# Designing a Minibinder Against a DinB Family Protein

How can a small protein grip a surface that mixes acidic and basic side chains with exposed nonpolar ones? Burying a charge costs energy unless a polar partner replaces the displaced water, while a hydrophobic patch needs a complementary shape. This site, formed by helices and loops of a DinB family protein from an Armatimonadota bacterium, poses both problems.

Target sequence: MDRTIVAEALKQVWEGDDIPAPASLLRMAAAQAAEKLPGTPYSILTNLAHAEFWQRIWLNRLQGIRASSFMEDWRVPHAEEWPVVRRAFLTGMEQAMAMASAKQLNHKMKSDSVAVATLLNIVVHSSYHLGQINVLKRMQRLQKQSKG

Starting 93-residue minibinder: MSFDEKVEELYKDFIKFLEEMGLLSKGDISLVRYGFSYYYSIKGDKLEKEGKTPLEVFETIVKKVASSDFILPDKEVRKKLKKLLELFKKKIS

Modelled complex:
């Protein structure tokens, strides 16, 4: 798989031409992020924590670091965690872009092919959950309009 | 028990200790939980390979959390956590 294409995909997600840029999309108060709307399984904060959980695992695998965590996938974070989860996710995206764009792909996986596939997982999984977050923000806006 | 399990036991005991002491809010304790998980996932393997014991790794990670304005932006919370780590170490020694 051409690493340049994965690097370009990461850049497109980060800059937000075709989809909202993560830094802009994730700009919100902790209370909004933690709000769980009726009929939805997860808040914005829970969605992002899930995305960051897997992003961290994949980045660790790329670096040959044991992908171990004492936290559950799909945990329900306390609202005060919003700023740190947001910053960790954005930092992880920057790290993935730097790895994909580097002159040489420095990794500790079995092969370049597996490493590139792992970077692609970060693109796909992050975009999926950013899309869910975008929908949740619109639902919150629509709910406020209907009350108001 | 595995190395990870020994560190996790210390971590769980420490969180329970923080809850019992009542000096940190539930939100601040939640940040400590996240910060420990975050830095352990990054640093734990390296520290183990350097020959650190589970207790030494646990302490190093808590100290990293307690010095991190990224995890704990409130300086008073960081100071309280440093003190609470030393009290916990005395309790378990």
């Amino acid at each position: 798989m051409d690493r340049t294409i994965v690097a370009e995909a990461l850049k497109q997600v980060w800059e937000g031409d075709d989809i909202p840029a993560p830094a802009s999309l994730l700009r919100m108060a902790a209370a909004q992020a933690a709000e769980k709307l009726p009929g939805t399984p997860y808040s914005i904060l829970t969605n992002l924590a899930h995305a960051e959980f897997w992003q961290r695992i994949w980045l660790n695998r790329l670096q040959g670091i044991r992908a171990s965590s004492f936290m559950e996938d799909w945990r329900v974070p306390h609202a005060e965690e919003w700023p740190v989860v947001r910053r960790a996710f954005l930092t992880g995206m920057e790290q993935a872009m730097a790895m994909a764009s580097a002159k040489q792909l420095n990794h500790k996986m079995k092969s370049d092919s597996v490493a590139v596939a792992t970077l692609l997982n970060i693109v796909v999984h992050s975009s999926y959950h950013l899309g869910q977050i975008n929908v949740l923000k619109r639902m919150q806006r629509l709910q406020k309009q209907s009350k108001g | 028990m595995s190395f990870d399990e020994k560190v996790e036991e210390l971590y769980k005991d420490f969180i329970k200790f923080l809850e019992e002491m009542g000096l940190l809010s539930k939100g601040d304790i939640s940040l400590v939980r996240y910060g420990f998980s975050y830095y352990y996932s990054i640093k734990g393997d390296k520290l183990e390979k350097e020959g650190k014991t589970p207790l030494e790794v646990f302490e190093t990670i808590v100290k990293k959390v307690a010095s991190s304005d990224f995890i704990l932006p409130d300086k008073e919370v960081r100071k309280k956590l440093k003190k609470l780590l030393e009290l916990f170490k005395k309790k378990i020694s």

All structures and binding effects here are computed, and none is measured.

The binder's first helix meets the target loop carrying R66 and F70, while its second runs across target R56, E52 and V84. Both chains have a phenylalanine at position 70, so watch which is meant. Replacements always refer to the binder, and each trial modifies the incumbent, the best design so far.

## Trial 1: V7I + F70L

Binder V7 rests against target F70, and the binder's own F70 lies on target R87 and A88. Computed binding goes down sharply. I7 keeps its partner, but L70 reaches only R87, and hydrogen bonds to target R56 and R66 disappear elsewhere. Leucine may cover this patch less well than a ring, though I7 could share the blame.

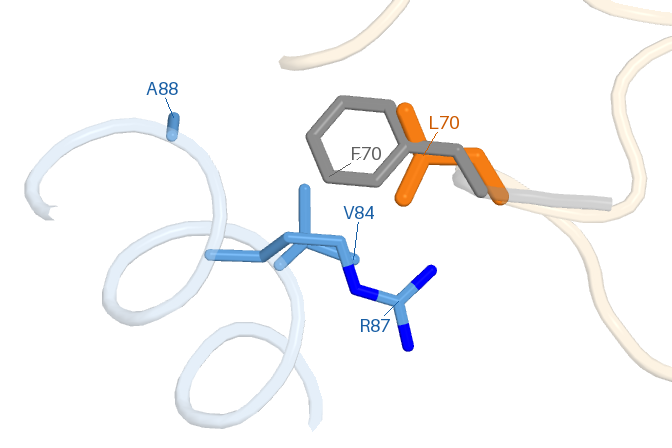
Binder F70L near target V84, R87 and A88, with the old side chain gray, the new one orange and target residues blue. Here and below, any dashes link polar atoms that lie close in one sampled model; a bond that most other predictions lack is treated as absent in the text.

## Trial 2: E8D + F36K

Binder E8 and F36 both contact target F70. The variant is a far poorer predicted binder, with no reliable placement on the target. Shortening one neighbor of the target's ring and charging another plausibly spoils its nonpolar surroundings.

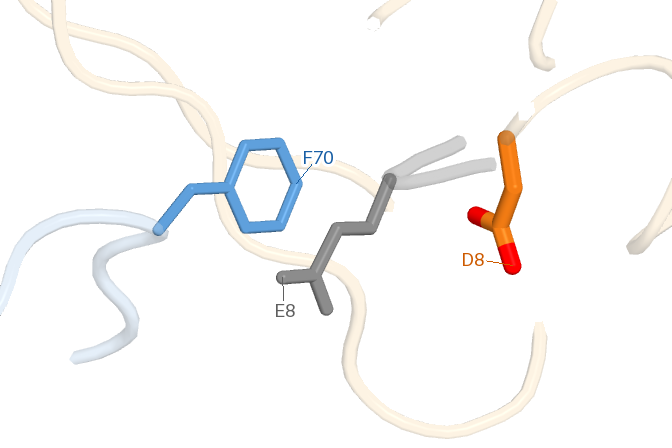
E8D beside target F70, with the variant overlaid on the earlier design's pose.

## Trial 3: D28A + R33K + F70W

Binder D28 makes a backbone hydrogen bond with target E80, placing two acids close together. Binder R33 grazes target M71, and binder F70 covers target R87 and A88.

Predicted affinity increases, and this variant becomes the incumbent. A28 keeps the backbone bond without the like charge, K33 still grazes M71, and W70 lies against target V84 and R87. Relieved repulsion and a broader ring are both possible explanations.

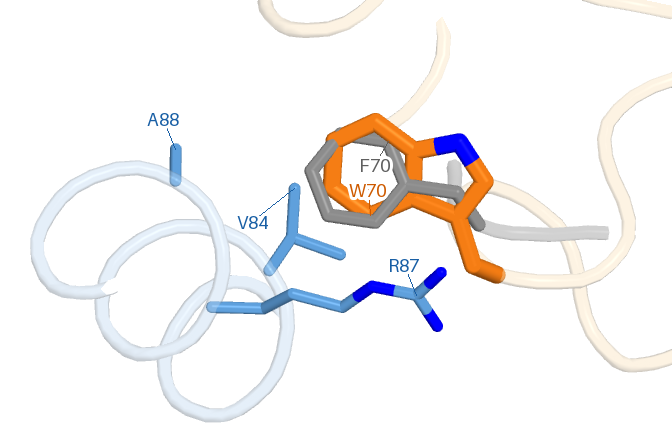
Binder F70W with target V84, R87 and A88.

## Trial 4: E8K + Y11L + W70F

Binder E8 and Y11 touch target F70, while W70 meets target V84 and R87. Computed binding is essentially unchanged, so the incumbent stays. K8 holds the contact, L11 nearly loses it, and the restored phenylalanine reaches target V84, R87 and A88. Either aromatic seems acceptable at position 70, unless the replacements offset one another.

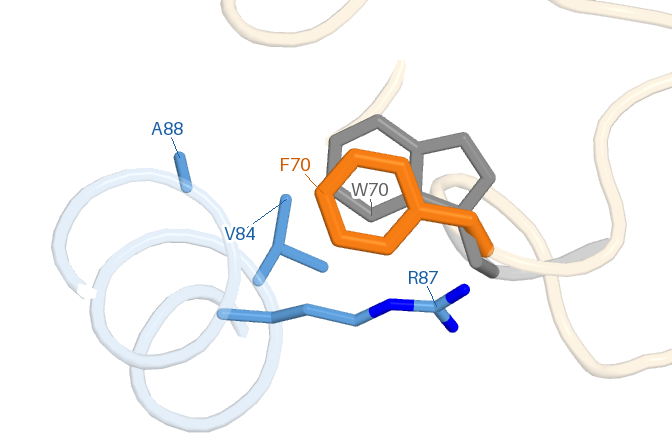
Binder W70F with target V84, R87 and A88.

## Trial 5: E8D + Y34V + S41L

Binder E8 touches target F70. Binder Y34 hydrogen-bonds to target E52 and contacts M71, V84 and V85, while binder S41 bonds to target R56 and N60.

Predicted affinity decreases greatly. D8 keeps its contact, but V34 reaches only target E81 and V84, and L41 packs against R56 without bonding to it. Leaving two target charges without these polar partners probably outweighs the added packing.

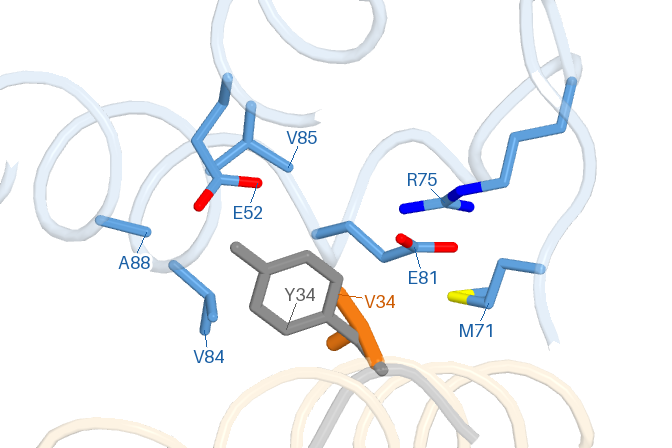
Y34V among target E52, M71, R75, E81, V84, V85 and A88.

## Trial 6: E8Q + L31Y

Binder E8 sits against target F70, and L31 against target E81. Computed binding goes down steeply, and no dependable complex emerges. Tyrosine may be too bulky at position 31, but there are no trustworthy contacts to test that idea.

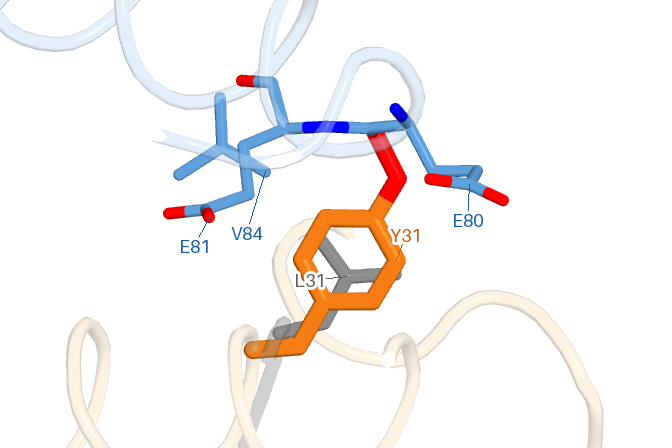
L31Y near target E80, E81 and V84.

## Trial 7: G27K + F36G + Y38R

Binder G27 skims target H78 and E80, F36 contacts target F70, and Y38 lies over target R56 and A88. The result is a poorer predicted binder. K27 touches E80, and R38 forms a salt bridge with target E52 but approaches the positive R56. G36 leaves the target's ring almost untouched. Repulsion, lost packing and glycine's low helix propensity could each contribute.

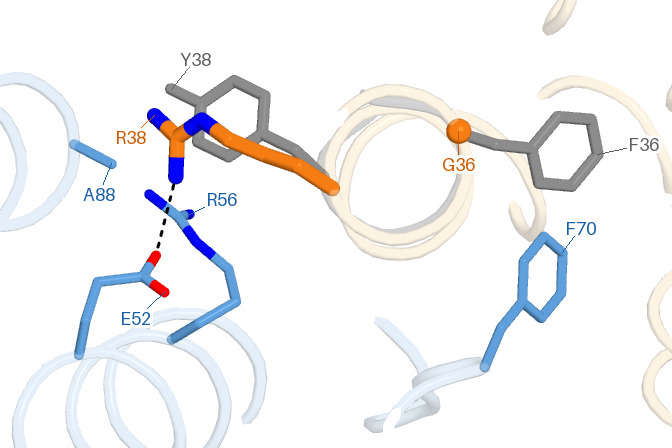
Y38R and F36G with target E52, R56, F70 and A88.

## Trial 8: Y11L + S37D

Binder Y11 contacts target F70, while S37 touches target M71 and makes a backbone hydrogen bond with R56. Computed binding goes up, and both replacements are carried forward.

L11 only brushes the ring. D37 adds a salt bridge with target R56 and hydrogen bonds to target S69 and the F70 backbone. A short carboxylate suits this cluster of donors and is the likelier cause, although it is not tested alone.

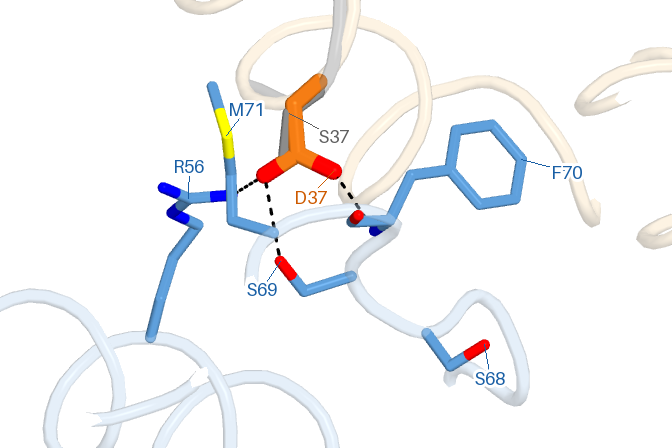
S37D among target R56, S68, S69, F70 and M71.

## Trial 9: D4G + V7L + S30D + E48Q

Binder D4 and E48 form salt bridges with target R66. Binder V7 touches target F70, and S30 meets target H78 and E81.

Predicted affinity decreases markedly. L7 keeps its contact, but both bridges vanish, along with a third from binder D45, and D30 sets an acid beside target E81. Lost attraction and new repulsion probably act together.

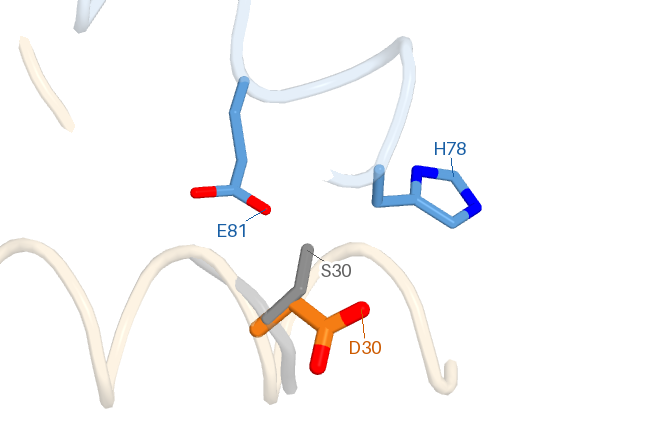
S30D beside target H78 and E81.

## Trial 10: D4N + S25T + K26T + F36L

Binder D4 pairs with target R66, S25 and K26 graze target E80 and H78 respectively, and F36 contacts target F70. Predicted affinity holds about level, and the incumbent remains.

N4 hydrogen-bonds to R66, T25 drifts off the target, T26 stays marginal, and L36 still touches the ring. A polar amide and a smaller hydrophobe appear to be adequate substitutes here.

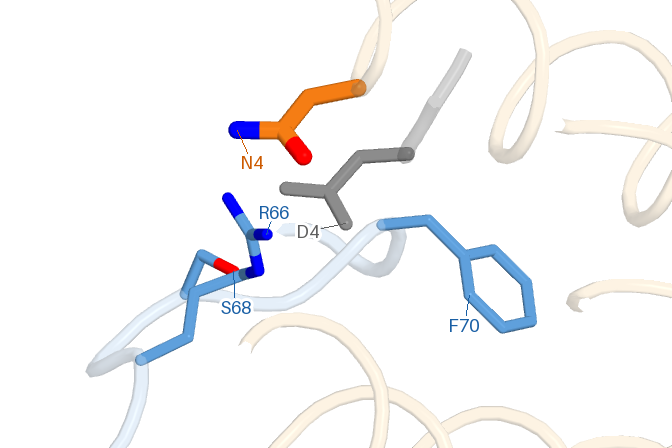
D4N near target R66, S68 and F70.

## Trial 11: L31V + K33I + Y34D + Y38I

Together, these second-helix residues contact target E52, R56, M71, E80, E81, V84, V85 and A88. The variant is a much poorer predicted binder and has no credible docked arrangement. Three β-branched residues may weaken the helix, and D34 would bring an acid toward target E52.

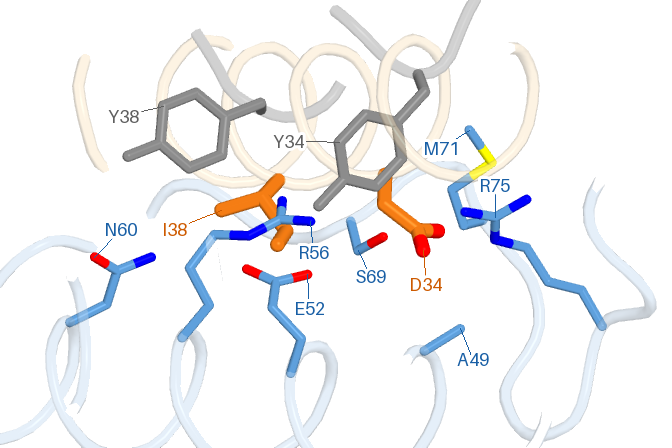
Y34D and Y38I overlaid on the earlier design's pose, near target E52, R56, N60, M71 and R75.

## Trial 12: D37W + I71Y

Binder D37 bonds to target R56, S69 and the F70 backbone, while binder I71 just reaches target V84. Computed binding goes down by a wide margin.

W37 contacts target F53, R56, F70 and M71 and bonds to S68, while Y71 bonds to R56. These new interactions apparently cannot replace the aspartate's polar network.

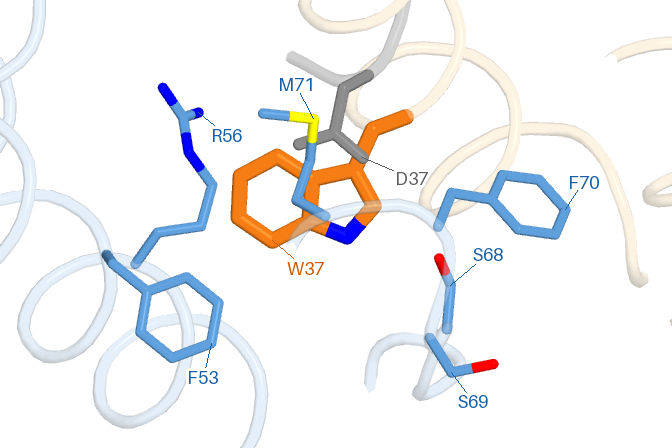
D37W among target F53, R56, S68, S69, F70 and M71.

## Trial 13: E8R + L11A + S25H + D45R

Binder E8 and L11 border target F70, S25 grazes target E80, and D45 engages target R66 through a salt bridge and a bond to its backbone.

Predicted affinity decreases. R8 and A11 touch the ring and H25 bonds to E80, but R45 scarcely meets R66, which also loses its bridges to binder D4 and E48. Arginine facing arginine may unsettle the whole cluster.

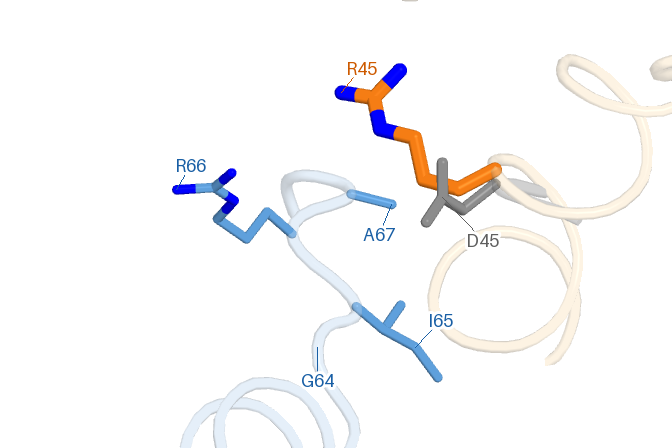
D45R beside target G64, I65, R66 and A67.

## Trial 14: D37W + Y38Q + E48S

Binder D37 and E48 pair with target R56 and R66 respectively, and Y38 lies over target R56 and A88. This is a far poorer predicted binder. W37 again packs widely and Q38 bonds to target E52, but both salt bridges are gone, as is binder S41's bond to R56. Poorly satisfied target arginines are a likely cost.

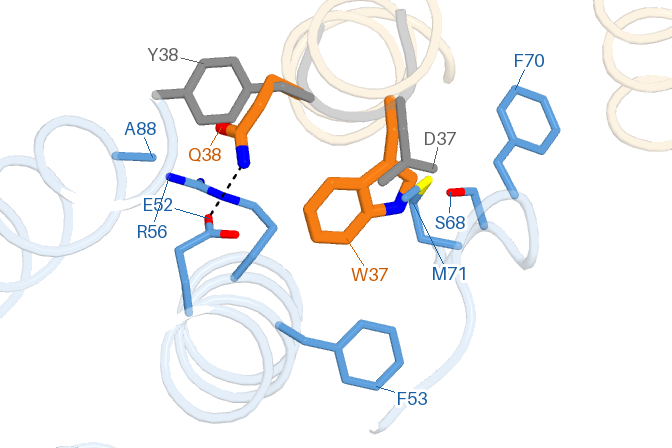
D37W and Y38Q with target E52, F53, R56, S68, F70, M71 and A88.

## Trial 15: L31V + D37I + S41Y

Binder L31 touches target E80, E81 and V84, while D37 and S41 both bond to target R56. Computed binding goes down heavily. V31 loses V84, and I37 makes only packing contacts. Y41 bonds to target S68 and S69 but merely leans on R56. As in trials 12 and 14, removing the acid at 37 is a plausible culprit.

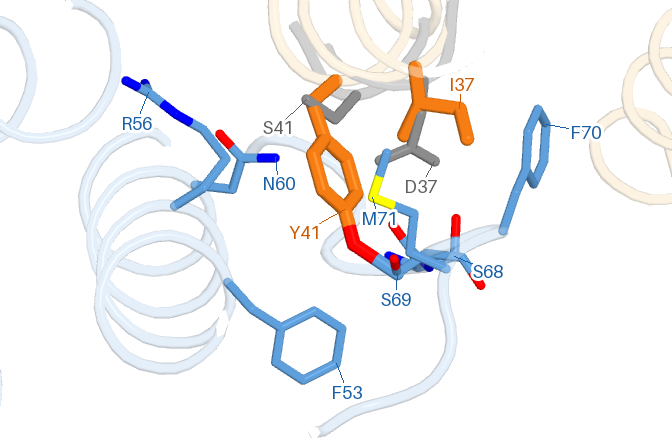
S41Y and D37I near target R56, N60, S68, S69, F70 and M71.

## Trial 16: K26T + S30A + Y34K + D45Q

Binder K26 grazes target H78, S30 contacts target H78 and E81, Y34 hydrogen-bonds to target E52, and D45 pairs with target R66. The variant is a better predicted binder and becomes the incumbent.

T26 and A30 keep similar contacts. K34 forms a salt bridge with E52 and lays its chain along target M71, E81 and V84, despite the nearby positive R75. Q45 bonds to R66 and the target backbone at G64 and R66, and touches I65. Both fits are chemically sensible, but no replacement can be credited alone.

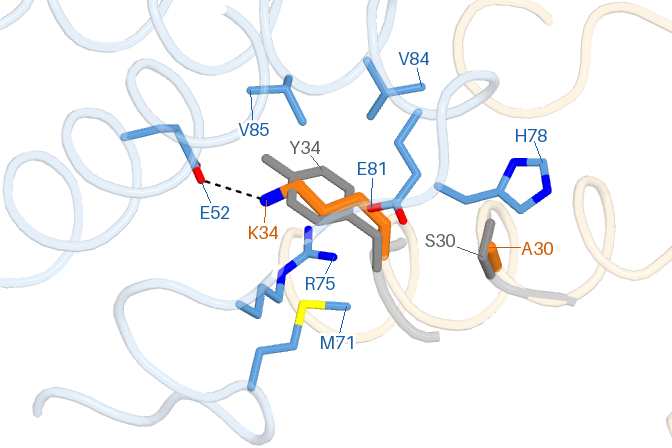
Y34K and S30A with target E52, M71, R75, H78, E81, V84 and V85.

## The resulting design

The best design overall comes from trial 16 and carries Y11L + K26T + D28A + S30A + R33K + Y34K + S37D + D45Q + F70W. It is a far better predicted binder than the start, with a confidently modelled interface.

Final sequence: MSFDEKVEELLKDFIKFLEEMGLLSTGAIALVKKGFDYYYSIKGQKLEKEGKTPLEVFETIVKKVASSDWILPDKEVRKKLKKLLELFKKKIS

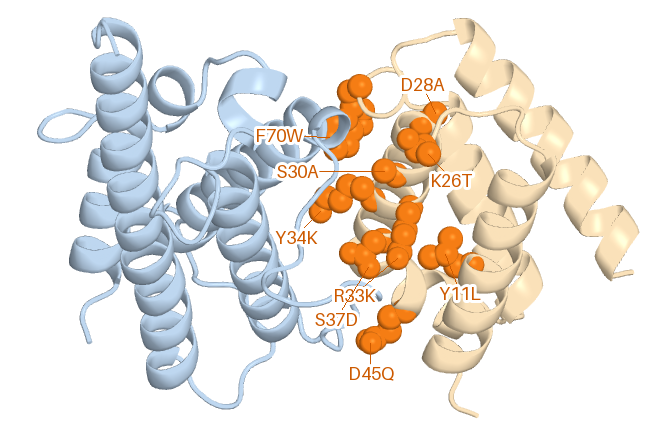
The final complex, with the target pale blue, the binder pale orange and side chains that differ from the start as orange spheres.

## What this target wants

The predictions favor aspartate at binder position 37, bonding to target S69 and the F70 backbone. Its salt bridge with target R56 is absent from the final model, so that pairing is less certain. Position 34 suits a long side chain whose polar tip reaches target E52, such as lysine or tyrosine. Positions 4, 45 and 48 should offer target R66 acids or amides, with some negative charge retained.

Packing completes the interface. Binder positions 7, 8, 11, 36 and 40 surround target F70 with nonpolar surface, and an aromatic at binder position 70 covers target V84 and R87. The better-predicted designs also keep binder L31, Y38 and the small S41.

Since every trial combines replacements, the warnings are inferences. The predictions disfavor bulky hydrophobes at 37 and 41, short side chains at 34, lysine or glycine at 36, acids facing target E80 or E81, and arginine facing target R56 or R66.